# Designing a minibinder against FapR

The target is FapR, a transcription factor from a Clostridiaceae bacterium, possibly represented here by a single domain.

Target sequence: MAGKSDKRQKRHKLLIEKLKQDPFLTDSELAAYLNVSVPTIRLDRMHLNIPELRERMMELATDATLPDKSEKYGEIIDLKSGSSGISVMVTTKKMCFDERDMVRGCCLYSMAESLAMTIIDEPAALIGVANIKYKVLVTSDTRLVARGEVRVKRENSFIVWVKIYNDQVEVFSGKFILNKE

The starting binder has 63 residues and three helices: NLSSPEEEALVQEAKDFVRSFLKEDPKARGISDAELDGMLDALVAKYGRQRFLRFAQRLAAAQ

Backbone model:
Amino acid sequence: MAGKSDKRQKRHKLLIEKLKQDPFLTDSELAAYLNVSVPTIRLDRMHLNIPELRERMMELATDATLPDKSEKYGEIIDLKSGSSGISVMVTTKKMCFDERDMVRGCCLYSMAESLAMTIIDEPAALIGVANIKYKVLVTSDTRLVARGEVRVKRENSFIVWVKIYNDQVEVFSGKFILNKE
Amino acid sequence: NLSSPEEEALVQEAKDFVRSFLKEDPKARGISDAELDGMLDALVAKYGRQRFLRFAQRLAAAQ
């Protein structure tokens, strides 16, 4: 009894790992890799809430049309939770005003807000106030670095400062006051 | 890396096949062919042409 449960749990872990490496695998291919019957793979998928191939492909194709979060908000390259963080983003023409090579302020705000929320890592925290300065015009295809830091911690509130740089030039600053319920 | 006419034709044939495979799902009935093509283009861009072509070959061999 215990040996069967252990084998199934190990098989489930291998199944999940293999599908992370190649989500396109069929039940027949999975059965061959794990040396079990196809019906066994089907039961394993049902237990693990893993969709059958056609549904899985639809989900992957749908997900592929969604913008990458790091492309839209920046990629976190350093994080000290509750304290500070650094993110990077390369601006694009889609971020600009029509017929102008000028990145919209909302895109800079979104990068800064995303970093501030990530540093705090409190699902219930909400931004109550944001004080923003747009200092220097930013064009497309510009590598931006955001640096965020918690300046004040209180029982139910945080103040996070975020500054965005183009090379050595500060192009944006924001002071975010977050409140925890 | 380099896109030849032959590679483009193979990718298009694979897309046509995979589209038909996806349309067999009742959940795909509200999705136009043009919309499915766009979704498949995004999938190819995300996972790469070789992986997509290999998948299409494996799927066709299972027929």

The target's site joins a loop around Phe24 to a helical stretch from Leu53 to Thr65, with charged residues bordering hydrophobic ones. All structures and all effects on binding are computed, not measured. Each variant is compared with the reference, the best design so far, and its substitutions are kept only if it becomes the new reference. Substitutions are always in the binder, and target residues are marked as such.

## The charged rim

How would Glu24Leu with Asp25Asn change the binder's engagement with the target?

Prediction: It weakens engagement. Leucine gives up Glu24's salt bridge to target Arg54, and binder Phe21 loses its backbone hydrogen bond there. Asn25 removes a like charge near target Glu52 but only grazes the surface, apparently too little compensation.

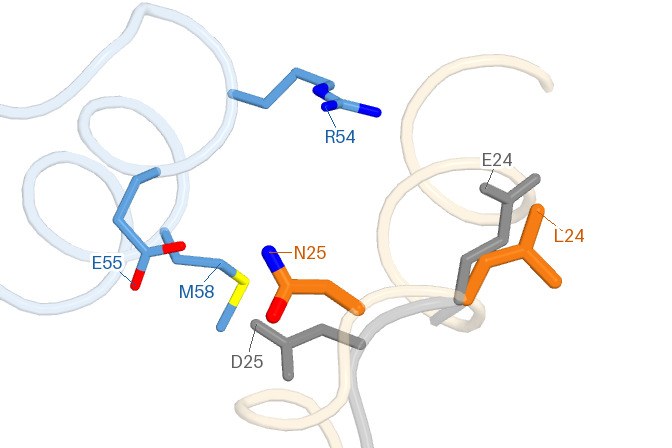
Glu24Leu and Asp25Asn near target Arg54, Glu55 and Met58, with the old binder overlaid on the new pose (old side chains gray, new orange, target blue). Each close-up shows one of several predicted models, with close polar atoms joined by dashes; the discussion ignores those that don't recur across predictions.

Can you say whether Lys27Ala with Arg54Lys raises binding?

Prediction: It doesn't; binding is about flat. Alanine drops Lys27's salt bridge to target Glu55, which seems dispensable here. Binder position 54 makes no steady contact with either side chain.

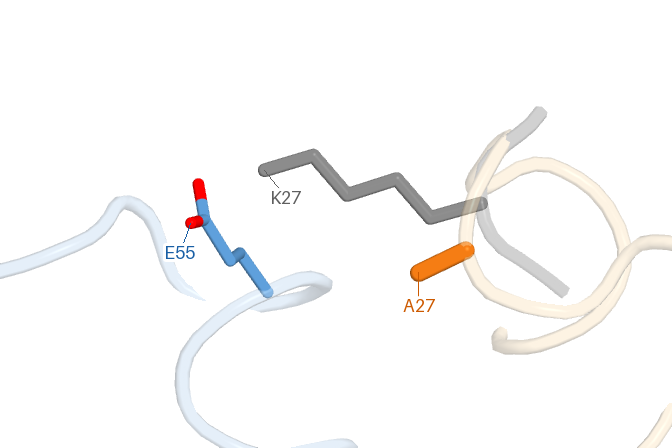
Lys27Ala beside target Glu55.

Does the Asp25Asn and Lys46Glu variant weaken or strengthen the association?

Prediction: Weakens it, and the binder cannot be placed reliably. Asp25 lay against target Arg54, while Lys46 paired with target Asp63. Glutamate could turn that attraction into repulsion, though Asp25Asn may also contribute.

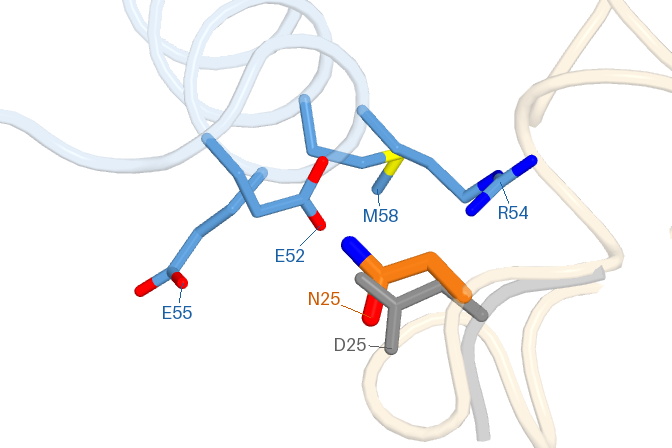
Asp25Asn near target Glu52, Arg54, Glu55 and Met58, with the variant overlaid on the earlier pose.

## The hydrophobic face and its edges

How would Phe21Tyr with Leu43Trp change engagement?

Prediction: It weakens engagement, leaving the pose uncertain. Phe21 rested on target Leu53 and Arg54, and Leu43 on target Phe24, Leu60 and Ala61. Tryptophan may overfill the latter space, but tyrosine's added hydroxyl cannot be ruled out.

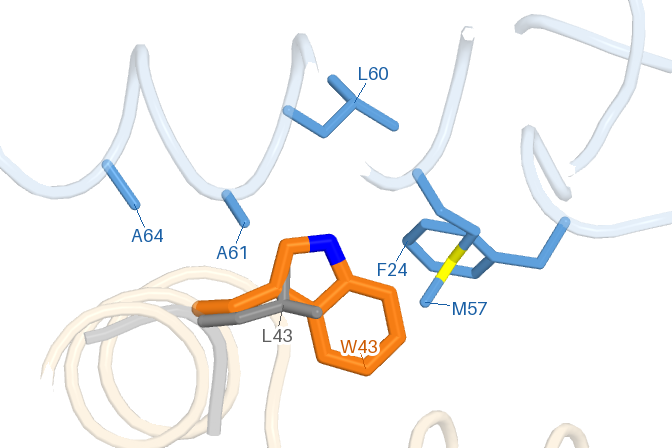
Leu43Trp among target Phe24, Met57, Leu60, Ala61 and Ala64.

Does Leu22Val with Met39Leu raise binding?

Prediction: It doesn't; it lowers it sharply, with no dependable pose. Leu22 covered target Met57 and Met58, and Met39 lay along target Ala61, Thr62 and Thr65. Both replacements remain hydrophobic, so reach or shape may matter.

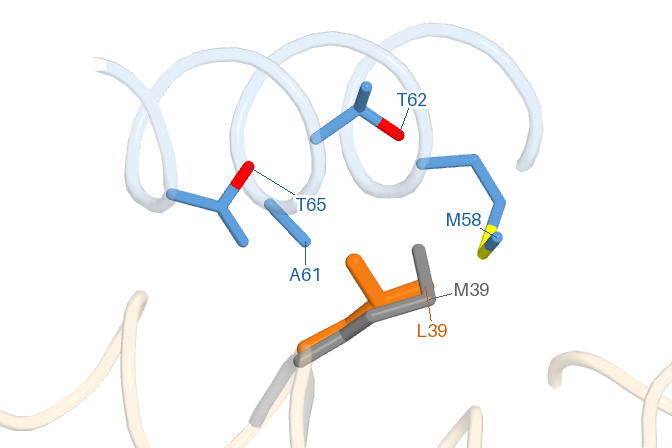
Met39Leu beside target Met58, Ala61, Thr62 and Thr65.

Does the Arg51Ala and Phe55Tyr variant weaken or strengthen the association?

Prediction: Weakens it. Alanine loses Arg51's contact with target Phe24. Tyr55 keeps that ring but leaves target Leu53 and Met57, perhaps because a hydroxyl suits those nonpolar neighbours poorly.

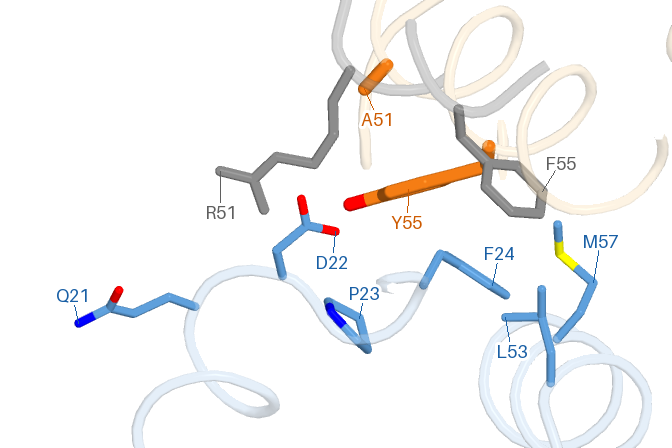
Phe55Tyr and Arg51Ala near target Asp22, Phe24, Leu53 and Met57.

How would Asp25Glu with Phe55Ala change engagement?

Prediction: It strengthens engagement, and this variant becomes the reference. The longer Glu25 forms a salt bridge with target Arg54, despite lying near target Glu52 and Glu55. Ala55 retains only target Phe24, binder Val18 meets target Met57, and binder Phe21 loses its grip. Better charge pairing or less crowding could explain the gain.

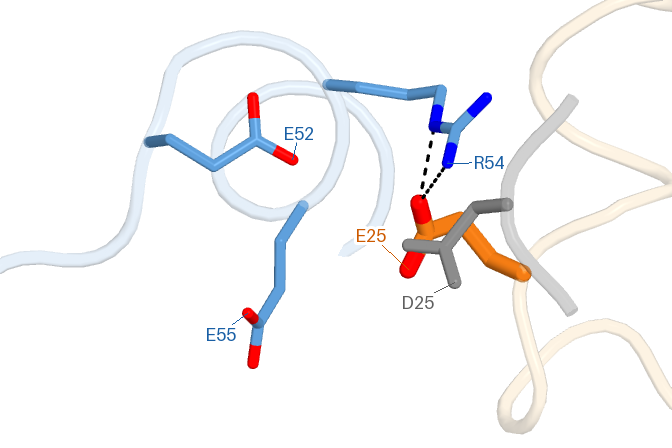
Asp25Glu among target Glu52, Arg54 and Glu55.

Can you say whether Ala42Val with Arg58His raises binding?

Prediction: It doesn't; it lowers it greatly, and the pose becomes uncertain. Arg58 formed salt bridges with target Asp22 and Glu29, which the shorter, mostly neutral histidine is unlikely to replace. Valine may also crowd target Ala64 and Thr65, where Ala42 sat.

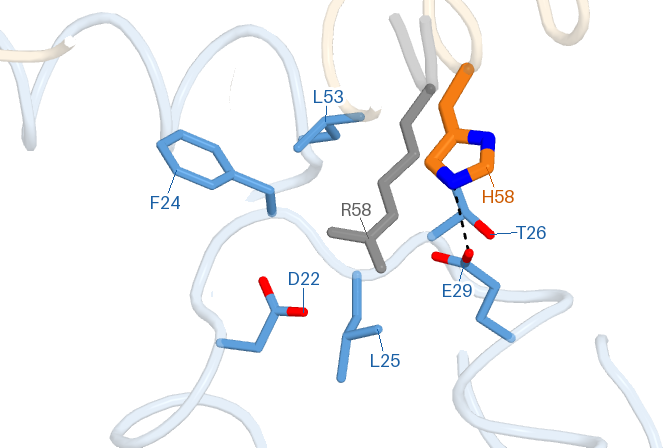
Arg58His near target Asp22, Phe24, Thr26 and Glu29.

## Around the target's methionines and Phe24

Does the Leu22Ala and Glu24Gln variant weaken or strengthen the association?

Prediction: Weakens it. Ala22 keeps target Met58 but no longer reaches target Arg54, and neutral Gln24 cannot maintain Glu24's salt bridge to that arginine. Either loss could be responsible.

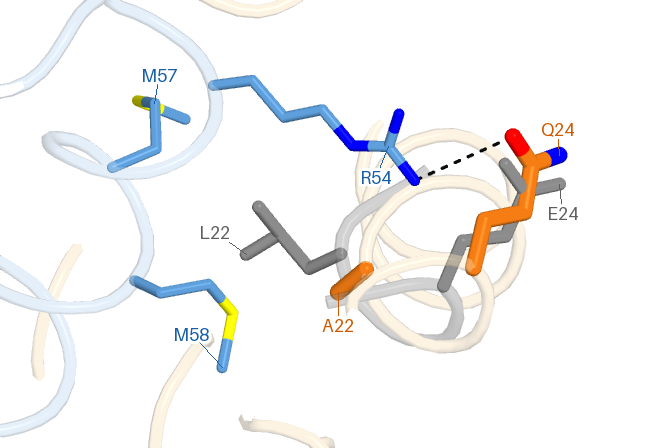
Leu22Ala and Glu24Gln beside target Arg54, Met57 and Met58.

How would Leu22Val with Tyr47Trp change engagement?

Prediction: It leaves engagement about unchanged. Val22 touches target Met57 and Met58, where leucine touched target Arg54 and Met58. Trp47 covers target Pro23 and Phe24 as tyrosine did. Valine's acceptance casts suspicion on its earlier partner, Met39Leu, although the reference has since changed.

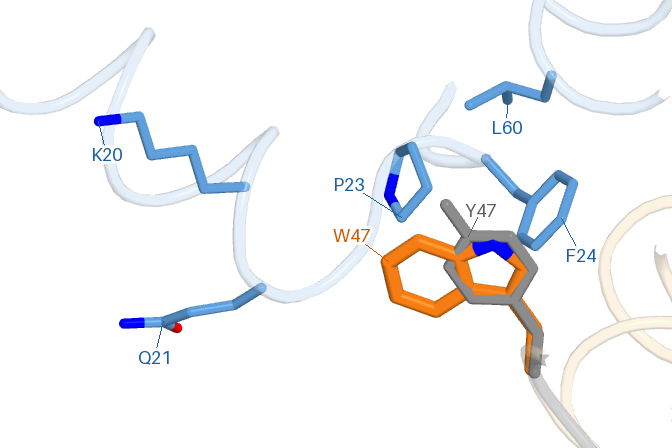
Tyr47Trp near target Pro23, Phe24 and Leu60.

Does Lys27Ile with Leu36Val raise binding?

Prediction: It doesn't; it lowers it. Ile27 trades salt bridges with target Glu55 and Glu59 for contact with target Met58, which the shortened Val36 no longer reaches. Since Lys27Ala was tolerated earlier, the loss at position 36 may matter more.

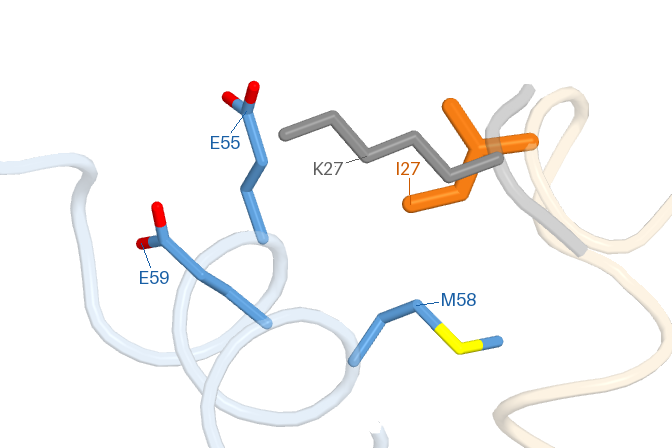
Lys27Ile near target Glu55, Met58 and Glu59.

Does the Phe21Trp and Arg51Met variant weaken or strengthen the association?

Prediction: Strengthens it, giving a new reference. Where Phe21 only brushed target Arg54, Trp21 spreads over target Leu53, Arg54 and Met57, with a backbone hydrogen bond to the arginine. Met51 keeps target Phe24 without carrying a charge. Together they appear to outweigh the loss of binder Glu25's salt bridge.

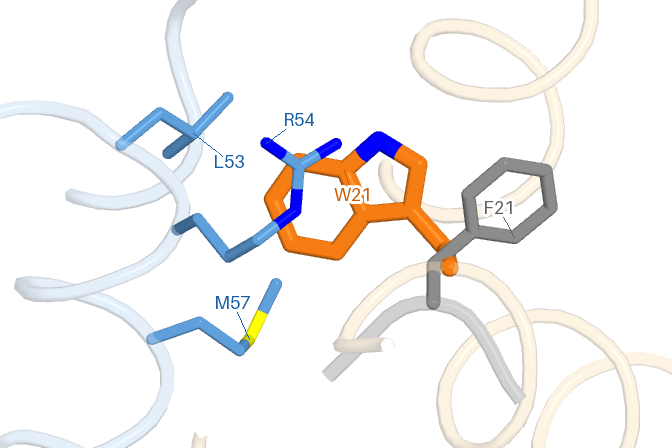
Phe21Trp against target Leu53, Arg54 and Met57, with the old binder overlaid on the new pose.

How would Leu22Gln with Ala55Trp change engagement?

Prediction: It weakens engagement greatly. Polar Gln22 loses target Met57. Trp55 reaches that methionine and hydrogen-bonds to target Asp22, but binder Trp21 loses target Leu53, Met57 and its hydrogen bond. The two tryptophans may compete for room.

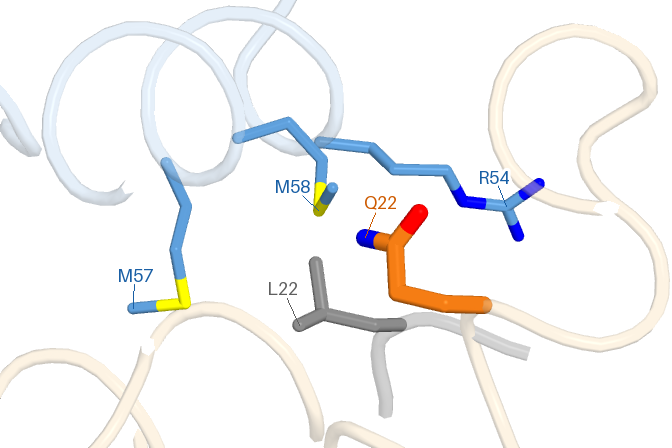
Leu22Gln beside target Arg54, Met57 and Met58.

Can you say whether Arg29Lys with Tyr47Gln raises binding?

Prediction: It doesn't; it lowers it. Lys29 loses arginine's contact with target Met58, and Gln47 keeps target Phe24 but leaves Pro23. An aromatic ring probably covers that pair better than an amide.

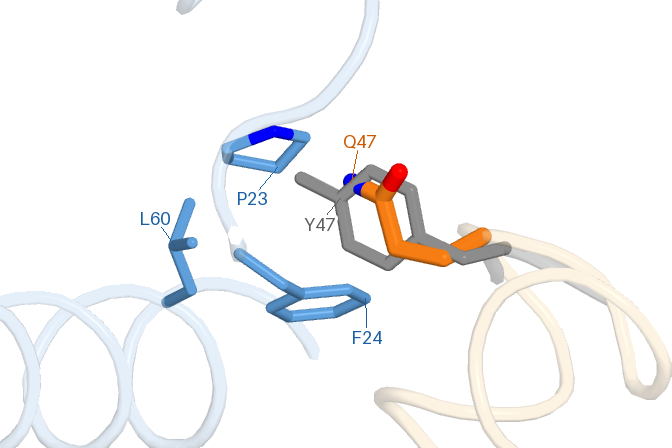
Tyr47Gln near target Pro23, Phe24 and Leu60.

## Both ends of the target helix

Does the Glu24Lys and Leu59Ala variant weaken or strengthen the association?

Prediction: Strengthens it, and this variant becomes the reference. Lys24 lies against target Arg54, where Glu24 no longer held steadily, and binder Glu25 regains its salt bridge there. Ala59 largely withdraws from target Leu53. The restored pairing may help, but the contacts do not clearly explain the gain.

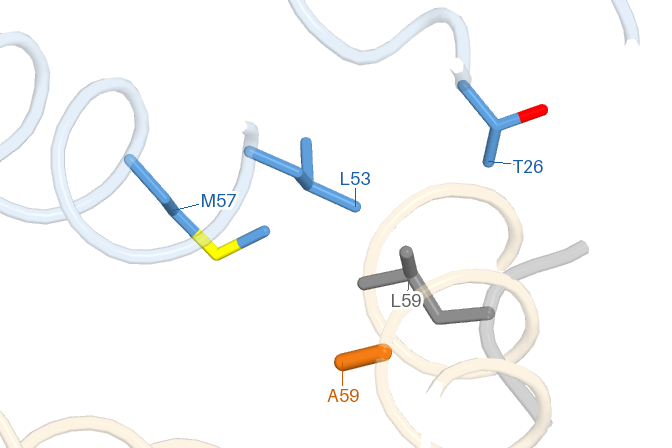
Leu59Ala near target Thr26, Leu53 and Met57.

How would Ile31Thr with Leu43Ser change engagement?

Prediction: It weakens engagement greatly. Position 31 only skims target Met58 either way. Small, polar Ser43 gives up leucine's packing against target Phe24, Leu60 and Ala61, making an unfilled hydrophobic space the likelier cause.

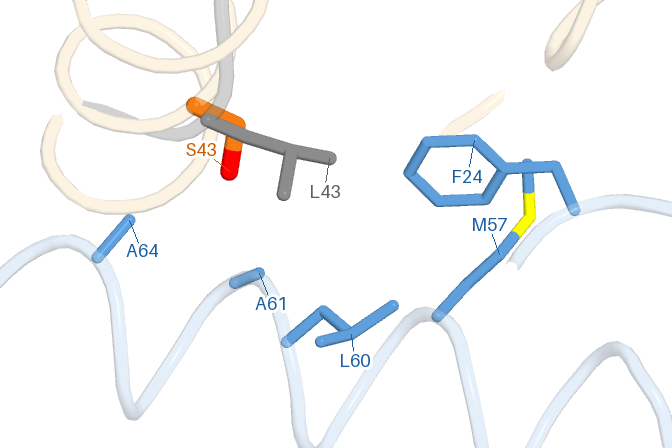
Leu43Ser among target Phe24, Met57, Leu60, Ala61 and Ala64.

Does Tyr47Met with Met51Phe raise binding?

Prediction: It doesn't; it lowers it. Phe51 extends beyond target Phe24 to Asp22 and Pro23, but Met47 loses that proline and binder Leu43 loses target Phe24. Moving the ring to position 51 seems to disturb the fit.

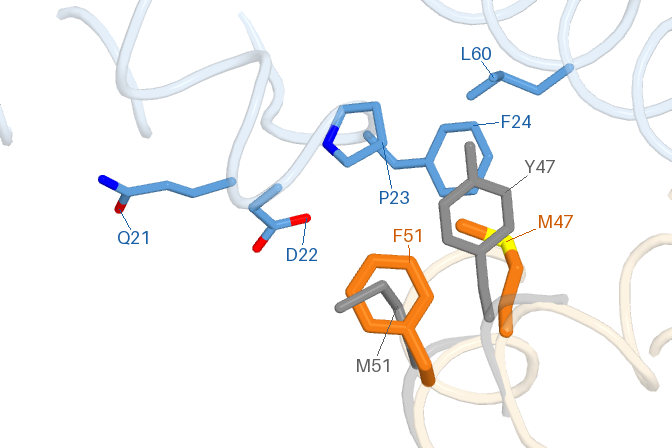
Met51Phe and Tyr47Met near target Asp22, Pro23, Phe24 and Leu60.

Does the Glu25Trp and Ala42Met variant weaken or strengthen the association?

Prediction: Weakens it. Trp25 adds contact with target Met58 but forfeits the salt bridge to target Arg54, and binder Lys27 loses its pairing with target Glu55. Met42 touches target Ala64 and Thr65, just as alanine did. Bulk appears a poor substitute for charge on this rim.

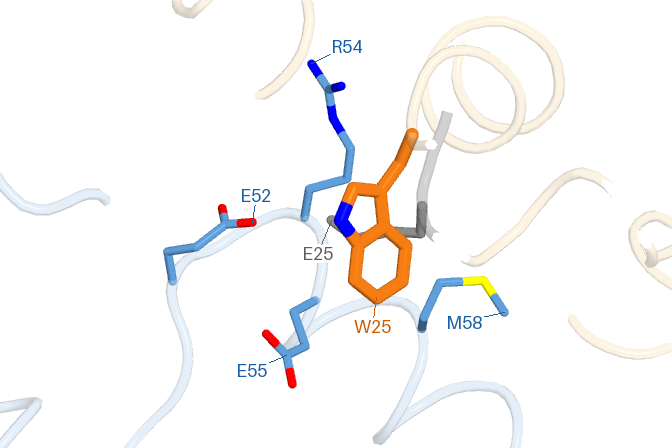
Glu25Trp near target Glu52, Arg54, Glu55 and Met58.

## What this target wants

The best design carries Phe21Trp, Glu24Lys, Asp25Glu, Arg51Met, Phe55Ala and Leu59Ala. It has a confidently modelled interface and is predicted to bind far better than the start.

Final sequence: NLSSPEEEALVQEAKDFVRSWLKKEPKARGISDAELDGMLDALVAKYGRQMFLRAAQRAAAAQ

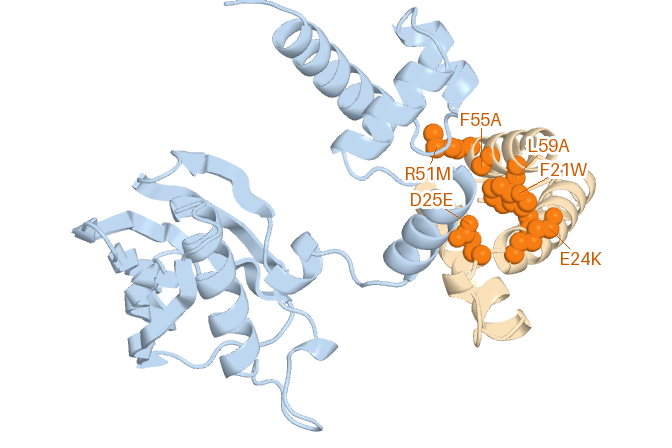
The final complex, with the target pale blue, the binder pale orange and the changed side chains as orange spheres.

Because substitutions came in pairs, each positional preference is an inference. The predictions favor a close-fitting hydrophobic face: binder Trp21 over target Leu53, Arg54 and Met57, leucine or valine at 22, and Leu36 and Met39 along the target helix. Around target Phe24, they favor binder Leu43, an aromatic at 47 that also covers target Pro23, and Met51. Alanine suits binder positions 42, 55 and 59.

At the edges, they favor binder Glu25 against target Arg54, with Lys24 alongside, binder Lys46 against target Asp63, and binder Arg58 between target Asp22 and Glu29. They disfavor removing the charges at binder positions 25, 46 and 58, placing polar side chains at 22, 43 or 47, and adding bulk at 42, 43 or 55.